# Designing a minibinder against a VOC family protein

A β-strand at the edge of a protein offers backbone hydrogen bonds that almost any extended peptide could make. A binder has to pair with that backbone while also fitting its side chains to an uneven mix of oily, aromatic and charged neighbors. That is the problem here, on a VOC family protein from Actinomycetes, whose sequence below may be just one domain. All structures and outcomes that follow come from computation, and no affinity has been measured.

The target: MKIPKARHEATVAFYRDTLGFDVEEEDVFYAPTVSRTHSVRFGPNTLWLDCVDNYSQPDLWLQLHTDDLDAAVAKLAASGVHLCDEVEPLESLDSRTHWIRNPAGVVHLLAKPG

The starting design, a 76-residue minibinder: LPVKIYAAEAYRLQTIKLSEDPDNIDFEVTVYDLGEPDAPPSIYRNRYNKKTNTVEFLDGGPMDSRMARHALSRVQ

A model of the two together, with the target as the first chain:
Amino acid sequence: MKIPKARHEATVAFYRDTLGFDVEEEDVFYAPTVSRTHSVRFGPNTLWLDCVDNYSQPDLWLQLHTDDLDAAVAKLAASGVHLCDEVEPLESLDSRTHWIRNPAGVVHLLAKPG
Amino acid sequence: LPVKIYAAEAYRLQTIKLSEDPDNIDFEVTVYDLGEPDAPPSIYRNRYNKKTNTVEFLDGGPMDSRMARHALSRVQ
């Protein structure tokens, strides 16, 4: 994940503090466009949060689960992360999911498991 | 009580437009499961109907409708 400098600290704080995930700052090996990087444990995956001067990123689909959707929405809103339900289900079958953006503008699906 | 939010699925998408006419956009989505890096990607071919605002699968089986809508936004 390539993150503009202006958004990098807030994005790190989102995973570390708001979500409570394991986040560690890592050494930047030879990468002339990256000034800082962090590793995030995202389930079995590792997300890299790279601070860059120019912005680009792959198309990511990231999913978050919670047992209490309303409480999770309130927690995210208290941290300045608001819903972005611009993506509608084509069939309108499930109002038990939400879209959120991380501070870098990367969309996450927030849902109850099952 | 603290609210627990935890990571679930993670994918990388690659979307290409196959064709477009006044009524339809045909698009292909390649889905890489980041939790299974050795698995081959899933490839879905879809048709967006501009009149009905619906997505129909053409090949690869039904795709999650929310993921298809997101992928469509990348090629509109």
């Amino acid at each position: 994940m390539k993150i503009p400098k202006a958004r990098h600290e807030a994005t790190v704080a989102f995973y570390r503090d708001t979500l409570g995930f394991d986040v560690e700052e890592e050494d930047v090996f030879y990468a002339p466009t990256v000034s800082r990087t962090h590793s995030v444990r995202f389930g079995p995956n590792t997300l890299w949060l790279d601070c860059v001067d120019n912005y680009s990123q792959p198309d990511l689909w990231l999913q978050l689960h919670t047992d209490d959707l309303d409480a999770a929405v309130a927690k995210l809103a208290a941290s300045g992360v608001h819903l972005c339900d611009e993506v509608e289900p084509l069939e309108s079958l499930d109002s038990r999911t939400h879209w959120i953006r991380n501070p870098a503008g990367v969309v996450h699906l927030l849902a109850k498991p099952g | 009580l603290p609210v627990k939010i935890y990571a679930a699925e993670a994918y990388r998408l690659q979307t290409i437009k196959l064709s477009e006419d006044p009524d339809n956009i045909d698009f292909e989505v390649t889905v890489y499961d980041l939790g299974e890096p050795d698995a081959p990607p899933s490839i879905y071919r879809n048709r967006y109907n501009k009149k009905t605002n619906t997505v129909e699968f053409l090949d690869g089986g039904p795709m999650d409708s929310r993921m298809a809508r997101h992928a469509l936004s990348r090629v509109q």

The binder's first strand runs along target residues D59 to H65. The loop before it lies against the target's L19, L64 and A72, and a binder helix covers the target's W61. A script picks the mutations, and each mutant is compared with the working design, the best one so far.

1. The first mutant changes Y to P at position 6 and S to I at position 65. Binder Y6 pairs its backbone with target H65, rests against that residue and hydrogen-bonds to target D67, while helix residue S65 has no steady contact. Swapping in the pair is predicted to weaken binding, so the working design stays. No reliable placement emerges. Proline lacks an amide hydrogen and probably disrupts strand pairing, though I65 may contribute.

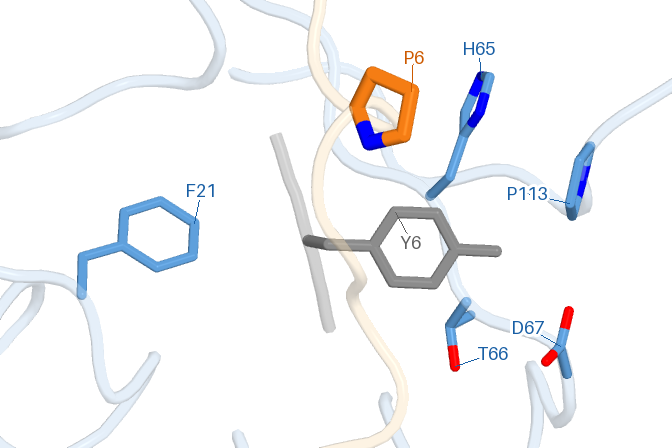
Y to P at position 6, laid onto the earlier pose near target H65 and D67, with the old side chain gray, the new one orange and target residues blue. These views use one predicted model apiece and draw its polar contacts as dashes; some don't hold up in repeat predictions, and the text doesn't count them.

2. Next come Y to D at position 11, R to K at 12 and L to I at 34. Binder Y11 meets target W61 through both backbone and ring, R12 lies against target P58 and L60, and loop residue L34 grazes target N45 and L60. The mutations leave an equally good binder in the model and are not kept. D11 retains only the backbone bond, K12 retains P58, I34 still only grazes, and binder H70 reaches target W99. The ring at 11 seems dispensable here.

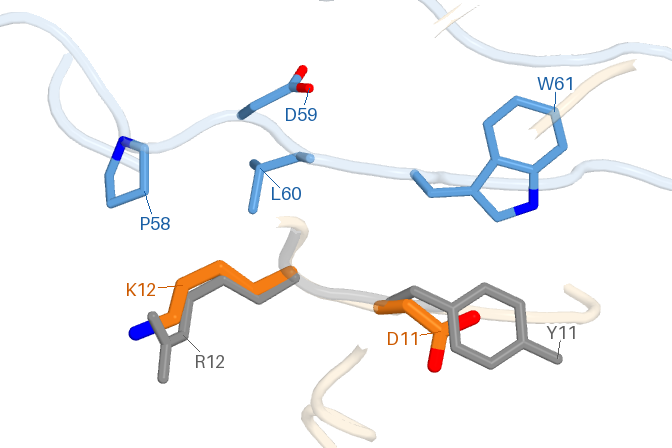
Y to D at position 11 and R to K at 12, with target P58, D59, L60 and W61.

3. This mutant has A to F at position 7, E to I at 9, L to A at 13 and V to A at 55. In the first strand, A7 touches target F21 and F42, E9 pairs with target Q63, and L13 meets target D59 and W61. Binder V55 has no steady contact. Following these mutations, predicted binding is reduced, and they are dropped. The pose is uncertain, but crowding at 7 and lost bulk at 13 are plausible causes.

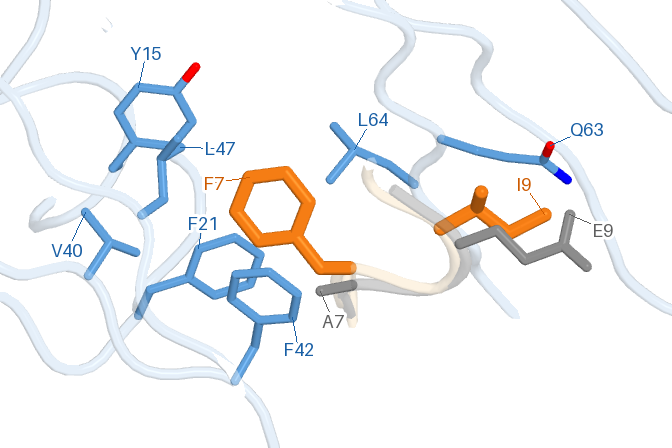
A to F at position 7 and E to I at 9, with target residues including F21, F42 and Q63.

4. Here the changes are A to I at position 8, A to E at 10 and L to A at 34. Binder A8 pairs with target Q63 and touches target H65, A10 sits against target F42, and L34 skims the surface. Swapping these in is expected to give a weaker binder, and the working design stands. The model cannot settle on a complex. A carboxylate beside the oily F42 could be costly, as could a branched side chain at 8.

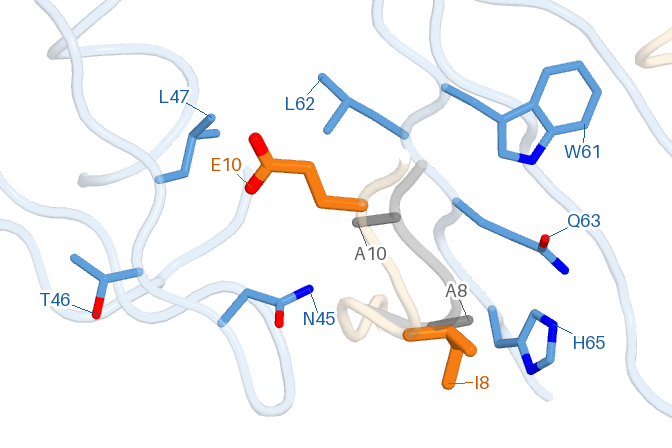
A to I at position 8 and A to E at 10, with target residues including N45, Q63 and H65.

5. Now I goes to E at position 5, Y to W at 6, D to V at 64 and R to Y at 69. Binder I5 nestles among target L19, L64, A72 and L76, next to where Y6 meets target H65 and D67. Binder D64 brushes target W61, and R69 brushes target V87 and E88. The set leaves a far weaker binder by prediction and is discarded. No dependable pose is found. Putting a charge into the hydrophobic patch at 5 is the likeliest of several explanations.

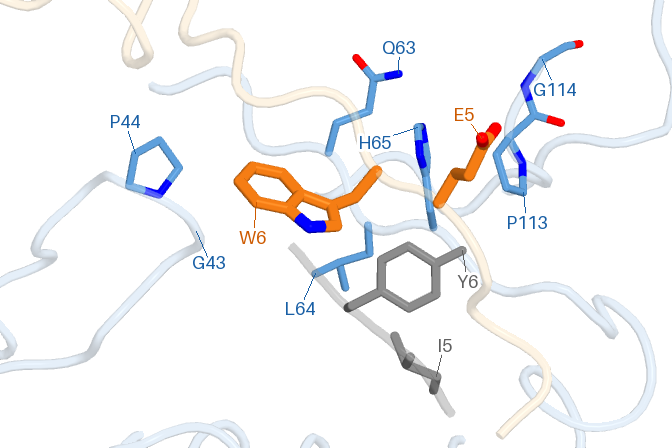
Y to W at position 6 and I to E at 5, laid onto the earlier pose near target Q63, L64 and H65.

6. This mutant pairs L to F at position 13 with R to V at 74. Binder L13 touches target D59 and W61, and helix residue R74 forms a salt bridge with that same D59. Following the mutations, modelled binding is essentially unaltered, so the working design remains. F13 keeps the leucine's contacts, while V74 hardly reaches D59 and binder H70 loses its hydrogen bond there. Either these polar contacts matter little or the larger ring compensates.

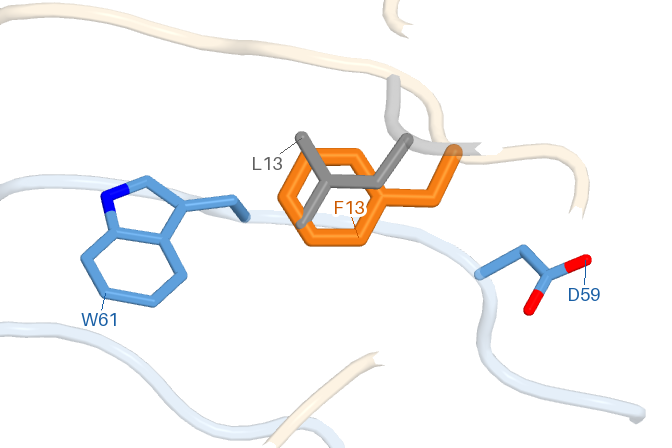
L to F at position 13, with target D59 and W61.

7. The mutations are V to I at position 3 and Y to F at 6. Binder V3 touches target A71 and A72 and makes a backbone hydrogen bond to target K75, while Y6 lies on target H65 and bonds to D67. Swapping them in should leave predicted binding about equal, and neither is kept. F6 loses the D67 hydrogen bond but spreads over target T66 and P113. I3 meets target T18 and L76, while binder I5 trades target L19, A72 and L76 for F21. The loop appears to exchange one workable fit for another.

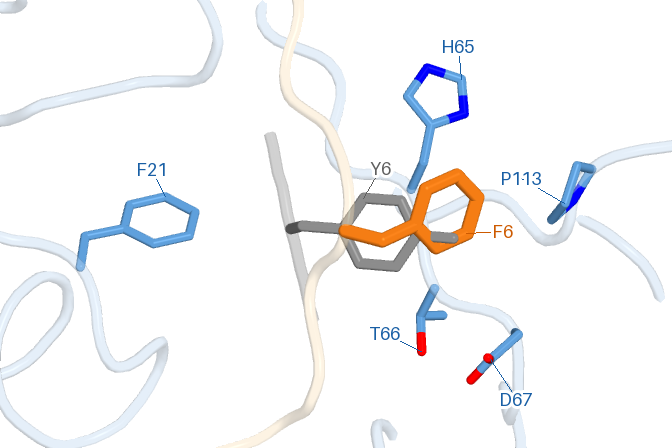
Y to F at position 6, with target H65, T66, D67 and P113.

8. Three strand positions change: Y to G at position 6, Y to F at 11 and R to M at 12. The old residues touch target H65 and D67, target W61, and target P58 and L60, respectively. The trio leaves a stronger binder in the model and becomes the working design. G6 keeps the backbone bond to H65, F11 still covers W61, and M12 lightly meets target M1, L47, D59 and L60. Binder E9 gains a hydrogen bond to W61, while L13 loses its pairing with D59. Methionine may suit this oily corner, but no single mutation can take the credit.

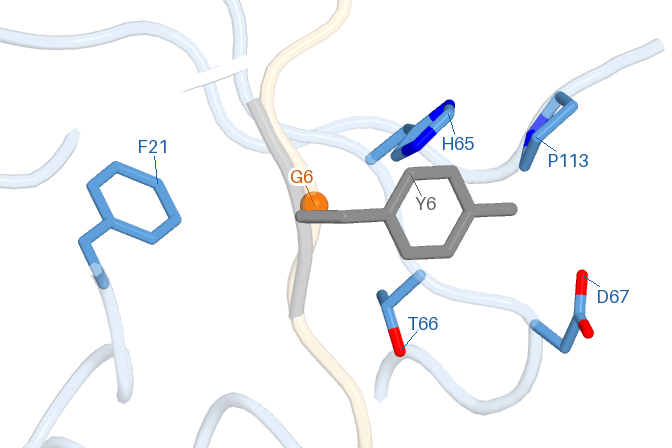
Y to G at position 6, with target F21, H65, D67 and P113.

9. Next are G to K at position 6, L to I at 13 and R to F at 66. Binder G6 pairs with target H65, L13 touches target W61, and helix residue R66 lies across target W61 and L109. Following these mutations, computed binding is sharply reduced, and they are rejected. The binder has no trustworthy placement. A rigid ring may not reproduce the way a long, flexible arginine drapes over tryptophan, though all three changes are suspects.

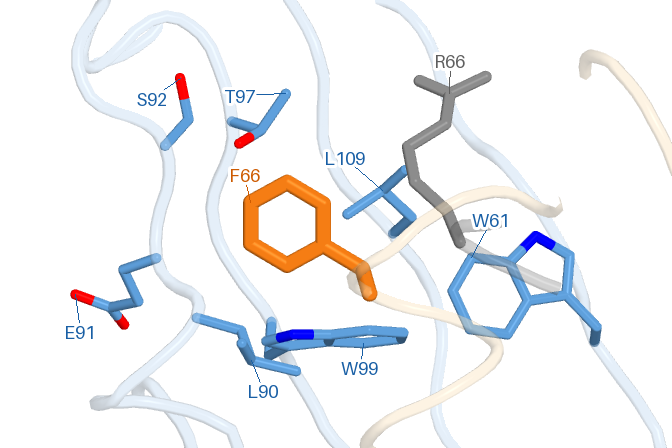
R to F at position 66, with target residues including W61, W99 and L109.

10. This mutant carries V to Y at position 3, K to S at 4, H to V at 70 and Q to F at 76. Binder V3 meets target A71, A72 and K75, and the K4 backbone bonds to target T66. Binder H70 touches target D59, W61, W99 and V107 and makes hydrogen bonds there, while Q76 has no steady partner. Swapping in all four is predicted to give a much weaker binder, so nothing carries forward. The pose is unresolved. Valine cannot replace histidine's side-chain hydrogen bonds, and tyrosine may be too large at 3.

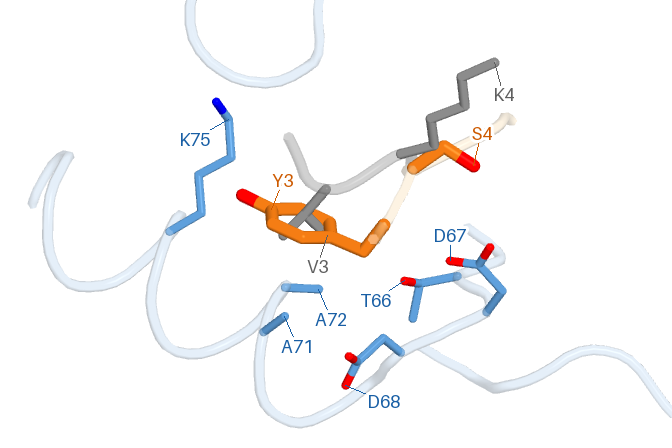
V to Y at position 3 and K to S at 4, with target T66, A71, A72 and K75.

11. Here E becomes V at position 9 and S becomes R at 73. Binder E9 pairs with target Q63 and hydrogen-bonds to target W61, while helix residue S73 has no steady contact. The two mutations leave a stronger predicted binder, the new working design. V9 keeps the pairing and leans on Q63, and R73 forms a salt bridge with target E88. Valine's preference for strands and the new charge pair could both help, apparently outweighing a few contacts lost elsewhere.

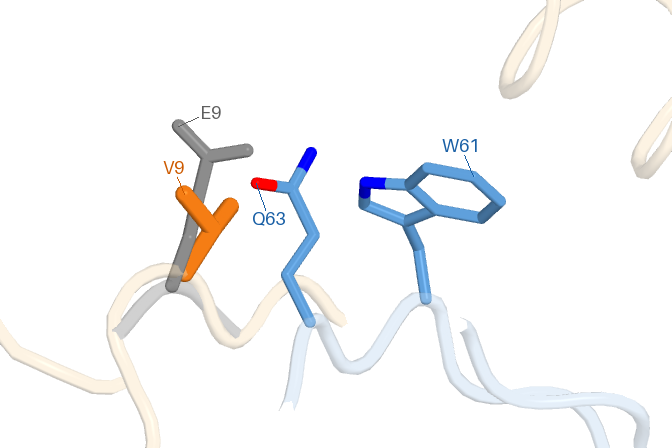
E to V at position 9, with target W61 and Q63.

12. The strand now takes G to E at position 6, V to K at 9 and F to Y at 11. The old residues pair with target H65, Q63 and W61, respectively. Following the changes, predicted binding is greatly reduced, and the working design holds. All three pairings survive, and binder L13 regains its own with target D59, although binder M12 loses target M1 and L34 loses target N45 and L47. The contacts do not readily explain so large a drop.

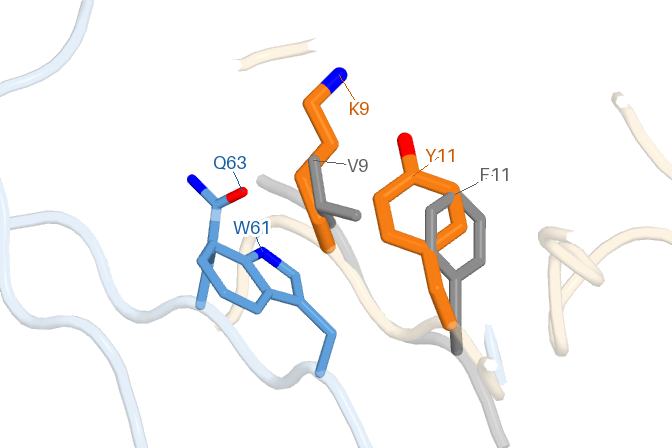
V to K at position 9 and F to Y at 11, with target W61 and Q63.

13. This mutant has I to V at position 5, L to A at 13, G to N at 35 and D to P at 64. Binder I5 touches target L19, L64 and A72, and L13 touches target D59 and W61. In the loops, the G35 backbone bonds to target N45 and D64 grazes target Q63. Swapping these in is expected to weaken binding severely, and they are set aside. No credible complex results. Trimming hydrophobic residues at both ends of the strand may loosen it, and proline could distort its loop.

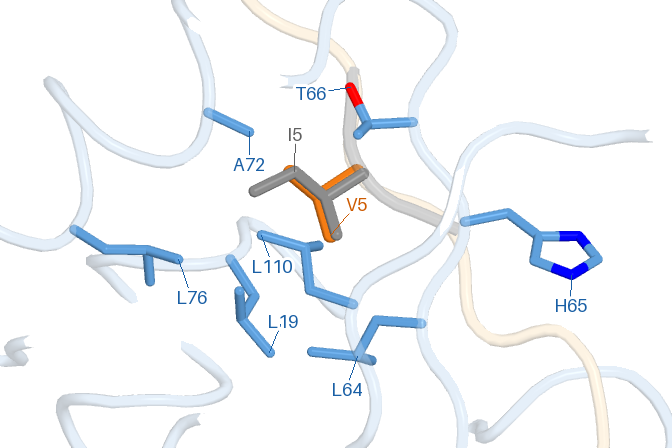
I to V at position 5, with target L19, L64, A72 and L76.

14. The changes are K to D at position 4, I to E at 16, G to A at 35 and N to L at 46. Binder K4 and G35 make backbone hydrogen bonds to target T66 and N45, while I16 and N46 have no steady contact. The mutations leave a far stronger binder in the model, and all four join the working design. Both bonds persist, A35 adds contact with target P44, and binder M12 settles against target L60. These modest gains hardly account for the improvement. E16 and L46 stay off the interface, so any effect of theirs is probably on the binder's own fold.

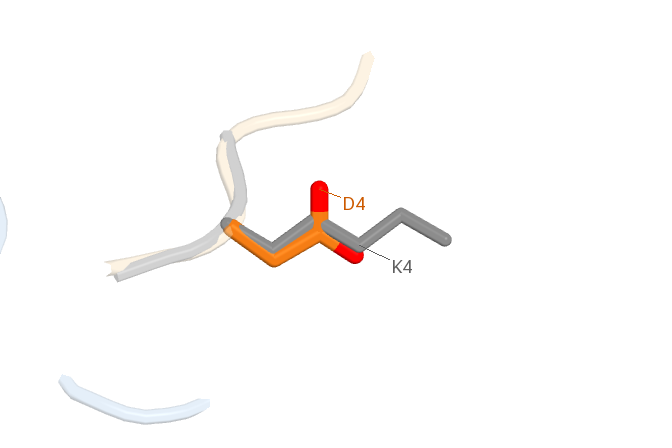
K to D at position 4, with no target residue close enough to be drawn.

15. Next come G to H at position 6, L to H at 13 and R to V at 66. Binder G6 pairs with target H65, L13 touches target D59 and W61, and R66 spans target W61 and W99. Following these mutations, modelled binding is much reduced, and none is retained. The pose cannot be trusted. A short valine and a more polar histidine would plausibly cover the tryptophans less well.

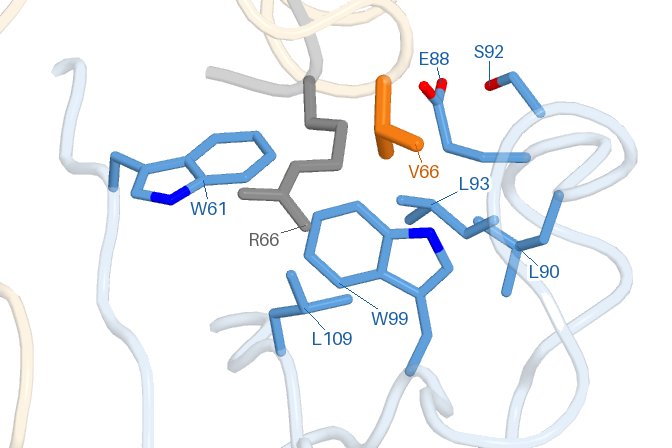
R to V at position 66, with target residues including W61, W99 and L109.

16. This mutant changes I to R at position 5, A to K at 7 and A to Y at 8. Binder I5 occupies the patch at target L19, L64 and A72, A7 touches target F42, and A8 pairs with target Q63. Swapping in the three gives a far weaker predicted binder, and the working design stays. The binder docks differently: R5 has no steady contact, K7 skims target H65 and T66, and Y8 takes over the hydrophobic patch. That patch seems to prefer a ring to a charge, even at the cost of the original alignment.

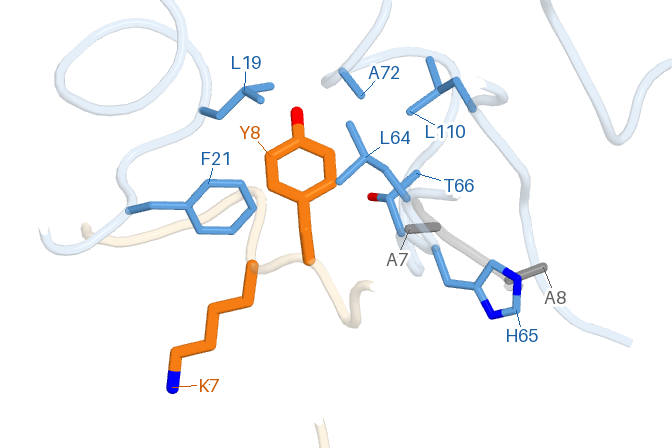
A to Y at position 8 and A to K at 7, with the old binder laid onto the new pose near target L19, F21, L64 and A72.

17. Now V goes to I at position 9, A to G at 10 and R to Y at 69. Binder V9 pairs with target Q63, A10 touches target F42 and N45, and R69 forms a salt bridge with target E88. The mutations leave a much weaker binder by computation and are dropped. I9 adds contact with target H65, but G10 loses F42 and Y69 has no steady partner. Binder A7 also loses F42, and A8 its pairing with Q63. Removing the methyl group and the salt bridge may together unsettle the interface.

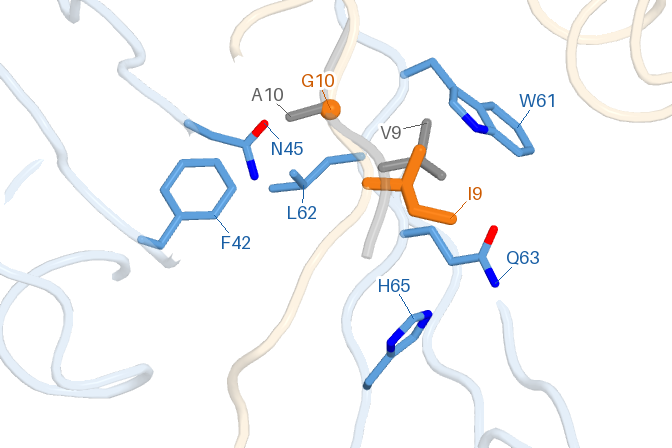
V to I at position 9 and A to G at 10, with target F42, N45, Q63 and H65.

18. This mutant combines V to E at position 3, A to I at 10, L to D at 13 and R to W at 74. Binder V3 touches target A71, A72 and K75, A10 touches target F42 and N45, and L13 touches target D59 and W61. Binder R74 hydrogen-bonds to the backbone of target Q57 and P58. Following the mutations, predicted binding is greatly reduced, and they are not adopted. No convincing pose appears. D13 would put like charges together at D59, and isoleucine may overfill the space at 10.

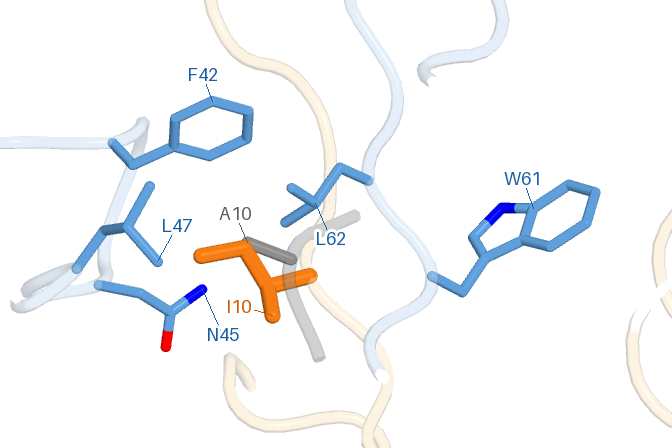
A to I at position 10, with target F42, N45, L47, W61 and L62.

The best design overall is mutant 14, which includes the mutations from mutants 8 and 11. It is predicted to bind far better than the starting design, with a confidently modelled interface.

Its sequence: LPVDIGAAVAFMLQTEKLSEDPDNIDFEVTVYDLAEPDAPPSIYRLRYNKKTNTVEFLDGGPMDSRMARHALRRVQ

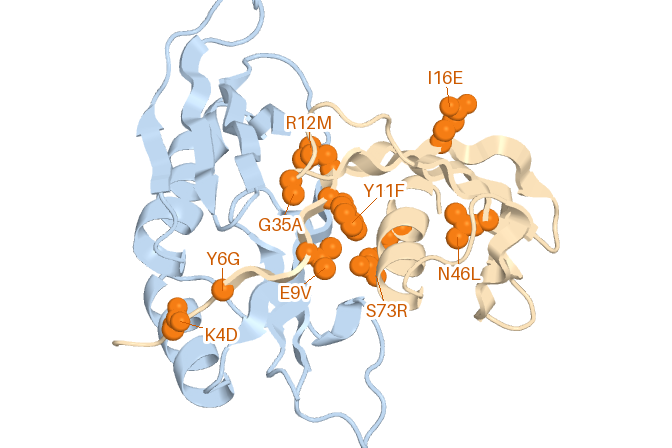
The whole final complex, with the target pale blue, the binder pale orange and side chains that differ from the start shown as orange spheres.

What does this target want from a binder? The predictions favor a strand whose positions 6, 8, 9 and 11 pair with the backbone of target H65, Q63 and W61. Along it, they favor alanine at 7 and 10 facing target F42, alanine at 8, and valine at 9. Position 6 can manage without a side chain, and the best design places F11 on target W61 and M12 against target M1 and L60.

The preferred anchors at either end are hydrophobic: valine or isoleucine at 3, isoleucine at 5 against target L19, L64 and A72, and leucine or phenylalanine at 13. Nearby, binder L34 and A35 hold the target's P44 to L47 stretch. On the helix, the predictions favor R66, M67 and H70 around target W61, with R69 and R73 facing target E88.

They disfavor proline in the paired strand, charge at 3, 5, 10 or 13, anything bulky at 7, 8 or 10, and replacing the arginines at 66 and 69. Because every mutation came with others, these are patterns across mutants, and no one position has been tested alone.